A binder for the DUF1801 domain-containing protein from Caulobacteraceae faced a mixed chemical problem. The site combined strands, loops and a short stretch of helix, and it set aromatic rings and methionines beside basic side chains and exposed backbone. Covering the nonpolar groups had to be reconciled with finding partners for the polar ones. All structures and binding effects described here were computed by a predictive model, and none was measured at the bench.

The target sequence: MTDFAALRDALILRLRRAAPGMRTVGEGEGGVSLTSDWRSPLKPDAPMWFGGVRVGKAYVSYHLMPVYTHPALAAKISPALRRRMQGKSCFNFKAHDEALFDELEALTREGAALYGQPYPGG

The starting design, a 67-residue minibinder: GRVAEEVLKEYPDFSPEAREQLRSFAKLYGDLENLIRAFARALRDAEENPEITEDKAFDKLGEYYFQ

Helix 4 of the binder supplied most of the initial contacts, with others from helices 2 and 3 and the loop between them. Every substitution was made in the binder, and each variant was compared with the current lead, initially the starting design.

## Variant 1: L32F and F58L

The pair L32F and F58L was far inferior to the starting design by the score. In helix 4, the binder's Phe58 had lain against the target's Trp49, Arg54, Ser61, His63 and Cys90; leucine reached only Arg54. Loop position 32 meanwhile exchanged the target's Val25 for Trp49. A branched side chain probably could not cover the same surface as a flat ring, although either substitution may have contributed.

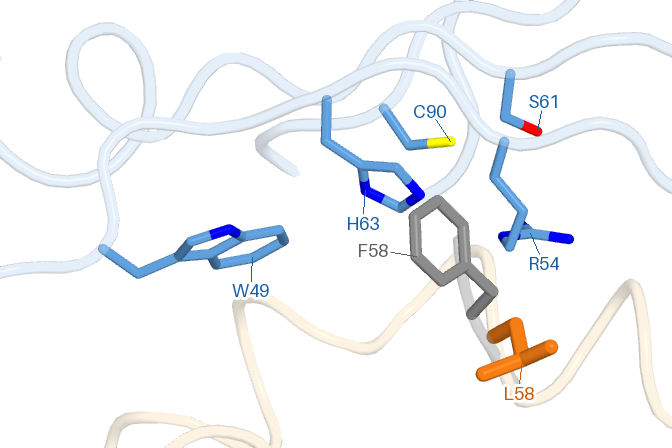
F58L is shown with the old side chain in gray, the new one in orange, and target residues Trp49, Arg54, Ser61, His63 and Cys90 in blue. Only one of the repeated predictions is pictured each time, with dashes for its possible hydrogen bonds; the discussion ignores those that don't recur across predictions.

## Variant 2: L35Y and E54P

Combining L35Y with E54P was expected to hurt binding severely. Tyrosine in helix 3 preserved the leucine's contact with the target's Trp49 and added a hydrogen bond to its backbone. Proline, however, removed the salt bridge from the binder's Glu54 to the target's Arg54. Lacking an amide hydrogen, it may also have disturbed helix 4, where Phe58 lost touch with the target's Trp49.

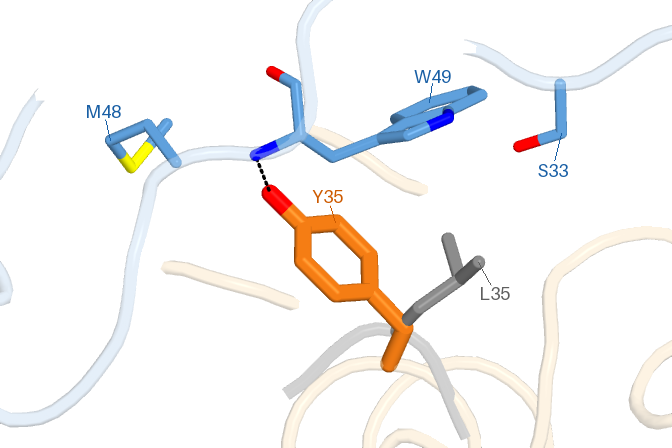
L35Y is shown beside target residues Ser33, Met48 and Trp49.

## Variant 3: E54Q and F66D

With E54Q and F66D, the design was greatly inferior by the score. Glutamine found no stable partner in place of the salt bridge. Near the end of helix 4, the binder's Phe66 had nestled among the target's Leu42, Lys43, Met48, Tyr68 and Thr69, whereas aspartate offered only a hydrogen bond to Tyr68. A small carboxylate, costly to strip of water, seemed a poor match for this largely nonpolar patch.

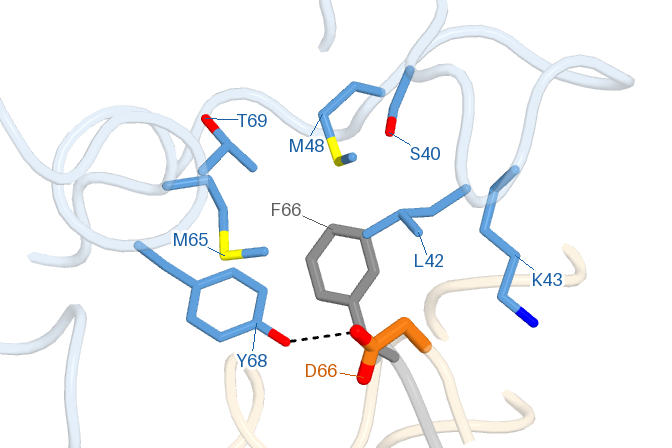
F66D is shown with target residues including Leu42, Lys43, Met48, Tyr68 and Thr69.

## Variant 4: L28K and E54L

L28K together with E54L proved superior by the score, and the variant became the current lead, carrying both substitutions forward. In helix 2, lysine merely brushed the target's Gly26 and Glu27, as leucine had. Leu54 gave up the salt bridge and only grazed the target's Arg54, while the binder's Asp55 also lost contacts. The contacts did not explain the gain, but they showed that the Glu54 salt bridge was dispensable in this combination.

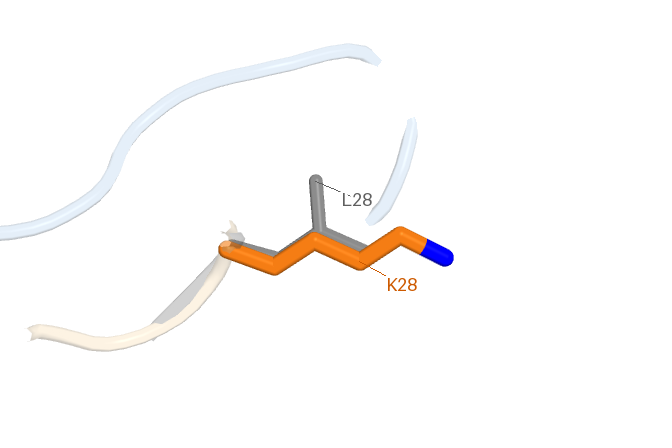
L28K is shown with no target residue near enough to be drawn.

## Variant 5: L35E and F58L

Introducing L35E and F58L was expected to hurt badly, and the model could no longer place the binder with confidence. In the current lead, Leu35 rested on the target's Trp49, and Phe58 met the target's Arg54 and His63. Putting a charge beside an indole while removing a ring plausibly weakened both contacts, but there was no reliable structure in which to check.

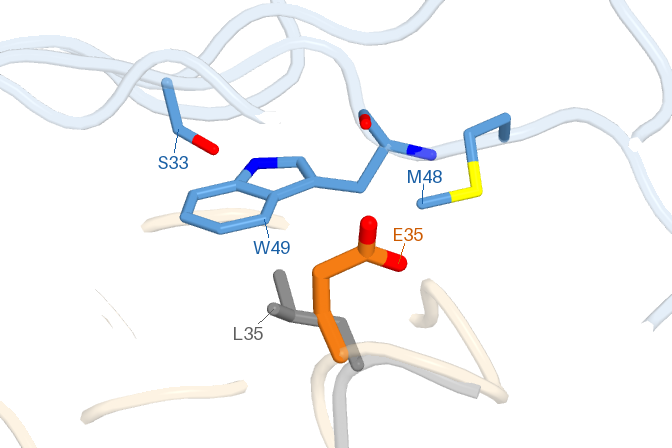
L35E is shown near target residues Ser33, Met48 and Trp49, with the variant overlaid on the earlier design's pose.

## Variant 6: D59N and L61P

The variant bearing D59N and L61P was much inferior by the score, and its placement was uncertain. The binder's Asp59 had hydrogen-bonded to the target's Tyr59 and Asn92, and Leu61 had leaned on the target's Trp49. Asparagine is a weaker acceptor than aspartate, and a proline midway along helix 4 could have bent the main binding element. Their effects could not be separated.

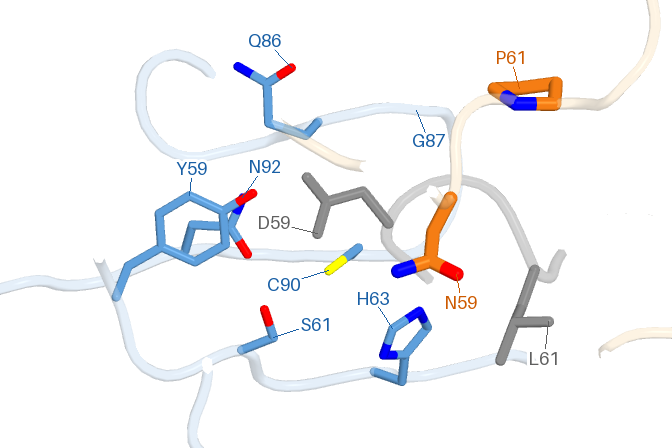
D59N and L61P are overlaid on the earlier design's pose, with target residues including Tyr59, Gln86, Cys90 and Asn92.

## Variant 7: E63L and Y65W

E63L and Y65W together were expected to hurt greatly, leaving no dependable binding arrangement. In helix 4, Glu63 had hydrogen-bonded to the backbone of the target's Lys88, which a leucine side chain cannot do. The binder's Tyr65 had fitted among the target's Lys43, Met48, Trp49 and Met65, bonding to the Trp49 backbone. Tryptophan, larger and with its donor placed differently, may have been unable to reproduce that fit.

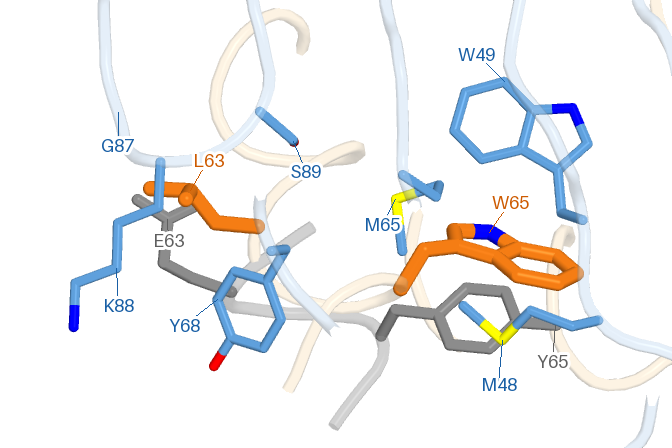
Y65W and E63L are overlaid on the earlier design's pose, with target residues including Met48, Trp49, Met65 and Lys88.

## Variant 8: K28R and Y65K

By the score, K28R with Y65K was far inferior, and the complex could not be modelled confidently. Arginine conserved the charge at a binder position that hardly met the target. Lysine at position 65 was the likelier cause, since it replaced a well-packed, hydrogen-bonding ring with a flexible cation where the target's Lys43 had been a neighbor.

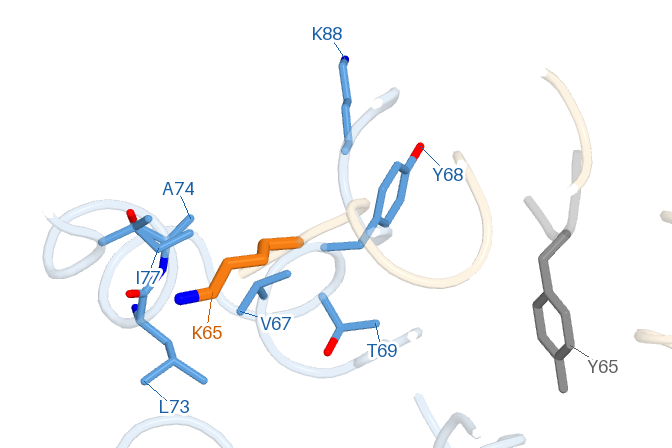
Y65K is overlaid on the earlier design's pose, with target residues including Tyr68, Thr69 and Lys88.

## Variant 9: K28Y and F66Y

Two tyrosines, K28Y and F66Y, were expected to hurt considerably. The binder's Tyr28 gained a main-chain hydrogen bond with the target's Glu27 and touched its Gly28 and Gly30. Tyr66 retained all of the phenylalanine's partners, although the adjacent Tyr65 lost the target's Lys43 and Met65. The added hydroxyl may have displaced that neighbor, but the contacts hardly accounted for so large a decline.

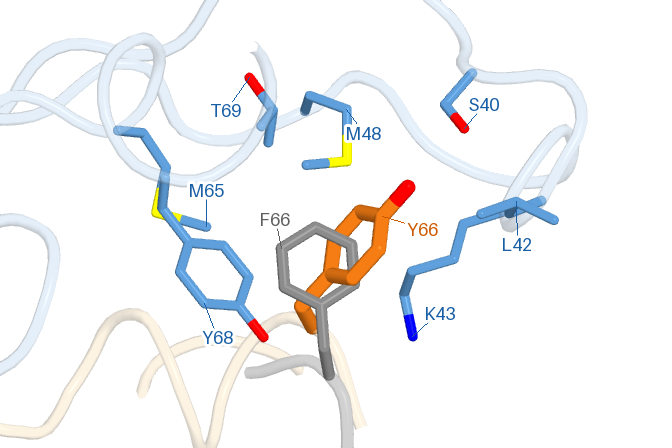
F66Y is shown with target residues including Leu42, Lys43, Met48, Met65, Tyr68 and Thr69.

## Variant 10: F58Y and F66D

Pairing F58Y with F66D gave a design far inferior by the score. The binder's Tyr58 stayed against the target's Arg54 but lost His63. Asp66 touched and hydrogen-bonded to the target's Tyr68 alone, abandoning the rest of the phenylalanine's patch. This echoed variant 3 and suggested that a polar bond did not repay the lost nonpolar coverage, though F66D was never tested alone.

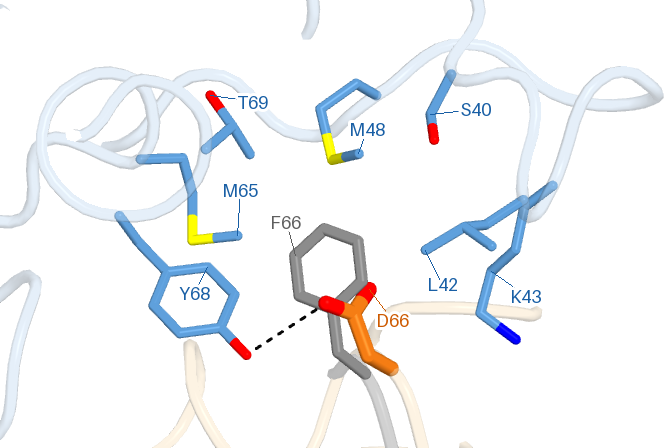
F66D is shown among target residues including Leu42, Met48, Met65, Tyr68 and Thr69.

## Variant 11: Y29W and F66M

Y29W with F66M was expected to help, and both were carried forward in what became the current lead. In helix 2, tryptophan gave up the tyrosine's hydrogen bond to the target's Gly30 but kept the contacts with Ser33 and Arg54 and extended to Trp49 and Val53. The broader ring appeared to cover more of the target's strands.

The binder's Met66 released the target's Leu42 and Lys43 while holding Met48, Met65, Tyr68 and Thr69, as suited a flexible nonpolar chain. The binder's Tyr65 gained a backbone hydrogen bond to the target's Lys43, and its Arg41 no longer lay close to that like charge. Neither substitution could be credited separately.

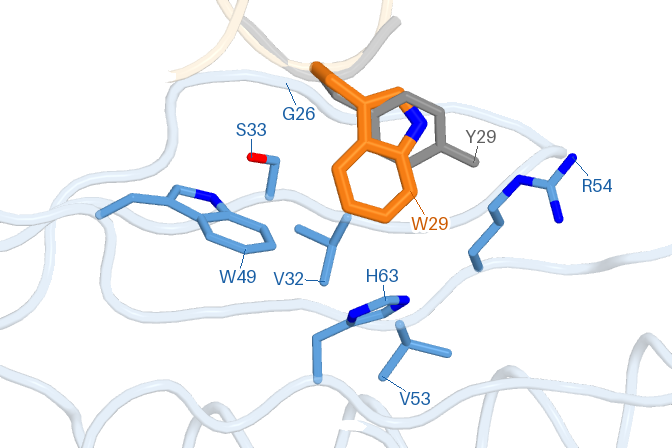
Y29W is shown with target residues including Ser33, Trp49, Val53 and Arg54.

## Variant 12: L35Q and F58W

The combination of L35Q and F58W was heavily inferior by the score and yielded no trustworthy pose. In the current lead, Leu35 touched the target's Trp49 and Phe58 its Arg54. A polar amide was probably a poorer partner for the indole, and tryptophan may have been too bulky for position 58.

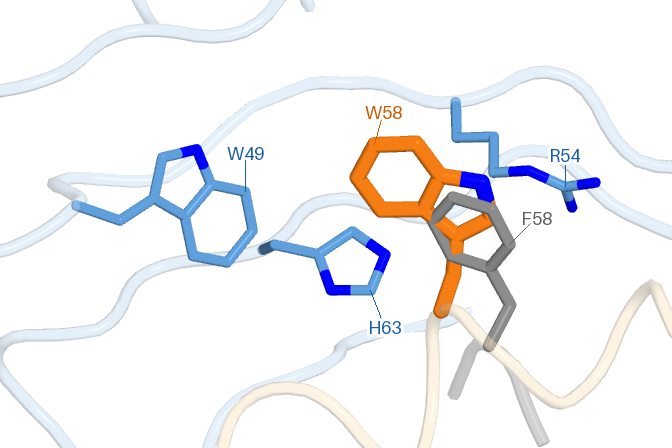
F58W is shown beside target residues Trp49, Arg54 and His63.

## Variant 13: D55I and M66W

A large loss was predicted for D55I with M66W, a pair expected to hurt binding. In helix 4, Asp55 had formed a salt bridge with the target's Arg54 and a hydrogen bond to the backbone of its Lys57. Isoleucine could make neither and met the target's Gln86 and Cys90 instead. Of the methionine's partners, the binder's Trp66 kept only Thr69, suggesting that the rigid ring did not settle into the patch.

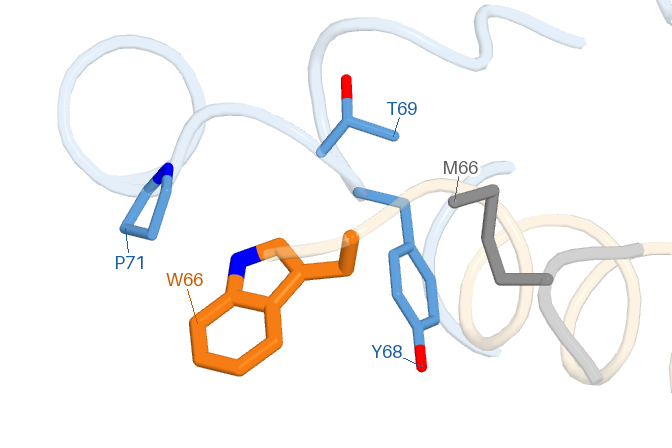
M66W is shown near target residues Tyr68, Thr69 and Pro71, with the old binder overlaid on the new pose.

## Variant 14: G62T and Y65L

G62T and Y65L left the design much inferior by the score. The binder's Gly62 had scarcely reached the target, whereas threonine contacted its Met65 and hydrogen-bonded to its Ser89. Leu65 retained the target's Trp49 and Met65 but lost Lys43, Met48 and both of the tyrosine's hydrogen bonds. The new contacts apparently did not compensate, and threonine may itself have crowded helix 4 against the target.

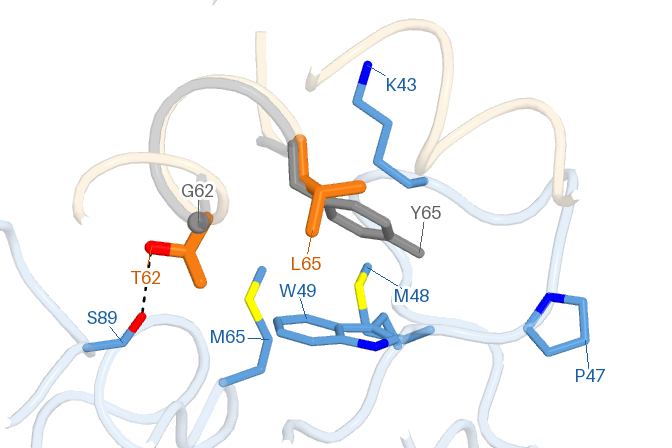
Y65L and G62T are shown with target residues including Lys43, Met48, Trp49, Met65 and Ser89.

## Variant 15: W29Y and D55A

Reverting with W29Y while adding D55A was expected to hurt substantially. The binder shifted on the target, and its Tyr29 missed the target's Val53. Ala55 touched the target's Gln86 in place of the aspartate's bonds to Arg54 and Lys57, and the binder's Asp59 lost the target's Tyr59. Since Tyr29 had served in earlier leads, the missing carboxylate was the stronger suspect, consistent with variant 13.

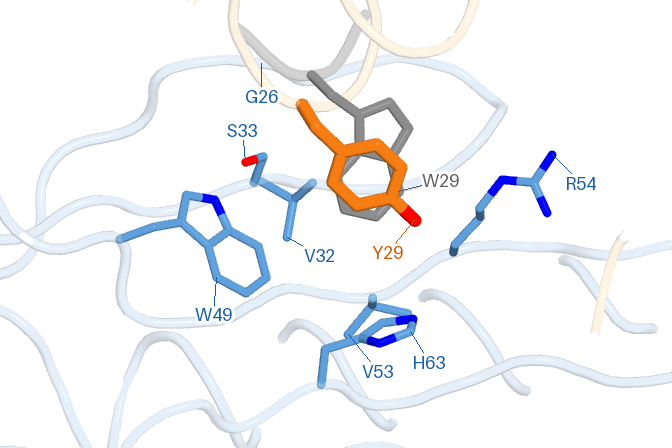
W29Y is shown with target residues including Ser33, Trp49, Val53 and Arg54.

## Variant 16: K28L and L61K

The score placed K28L with L61K as far inferior. The restored Leu28 formed a main-chain hydrogen bond with the target's Glu27 and touched its Gly30. Lys61 found no lasting contact where leucine had rested on the target's Trp49, and the binder's Phe58 and Asp59 lost the target's Arg54 and Asn92, respectively. Removing a nonpolar support may have unsettled helix 4.

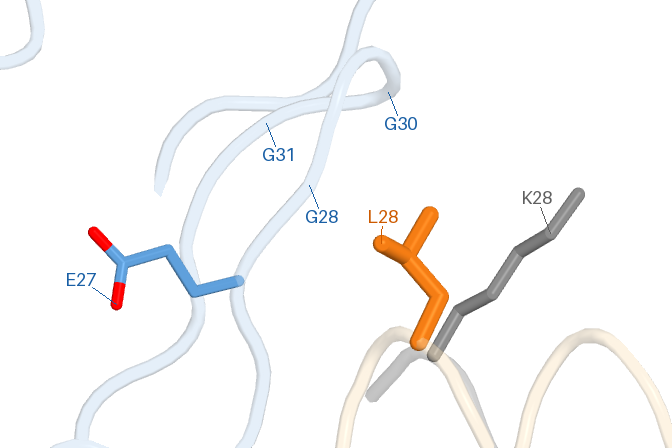
K28L is shown beside target residues Glu27, Gly28, Gly30 and Gly31.

## Variant 17: E63A and M66Q

E63A alongside M66Q was expected to hurt sharply, and no pose was predicted with confidence. The binder's Glu63 had lain along the target's Tyr68, Gly87 and Lys88, bonding to the Lys88 backbone, and alanine lacked both the reach and the acceptor. Glutamine resembled Met66 in length but would have brought a polar amide to the target's methionines. Either change could have cost the binder its hold.

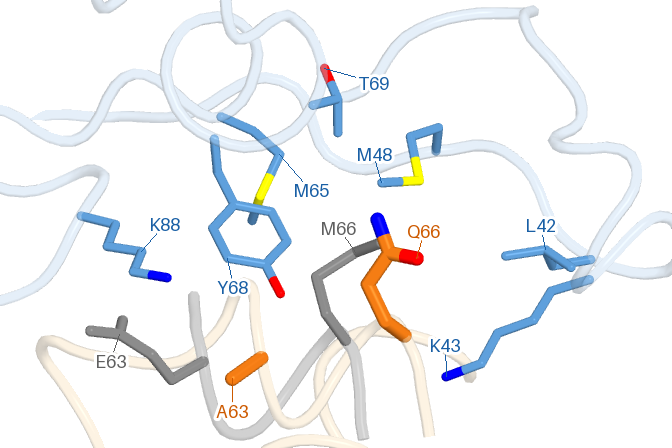
M66Q and E63A are shown with target residues including Met48, Met65, Tyr68, Thr69 and Lys88.

## What the site asked of a binder

The best design overall was variant 11, which carried L28K, Y29W, E54L and F66M. It was superior to the starting design by the score, and its interface was predicted with confidence.

Its sequence: GRVAEEVLKEYPDFSPEAREQLRSFAKKWGDLENLIRAFARALRDAEENPEITLDKAFDKLGEYYMQ

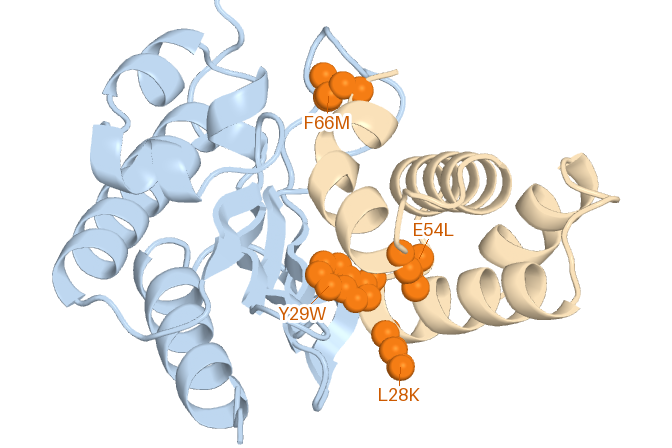
The final complex is shown with the target in pale blue, the binder in pale orange, and side chains that differ from the start as orange spheres.

Because substitutions always came in pairs, the preferences of single positions remained inferences. The predictions favored a nonpolar collar around the target's Trp49, built from the binder's Trp29, Leu35, Leu61 and Tyr65, with Tyr65 also bonding to the target's backbone. They favored phenylalanine at binder position 58, against the target's Arg54, and methionine or phenylalanine at position 66, over the target's Met48, Met65, Tyr68 and Thr69.

Among polar groups, they favored carboxylates at binder positions 55, 59 and 63, facing the target's Arg54, its Tyr59 and Asn92, and its Lys88 backbone, respectively. Binder position 54 did not need an acid, and Lys28 was retained with little direct contact.

The predictions argued against proline in helix 4, charged or amide side chains at the nonpolar positions, any tested replacement of Phe58 or Tyr65, and a ring larger than phenylalanine at position 66. Added contacts alone were a poor guide, and the favored design kept nonpolar coverage and polar anchors together.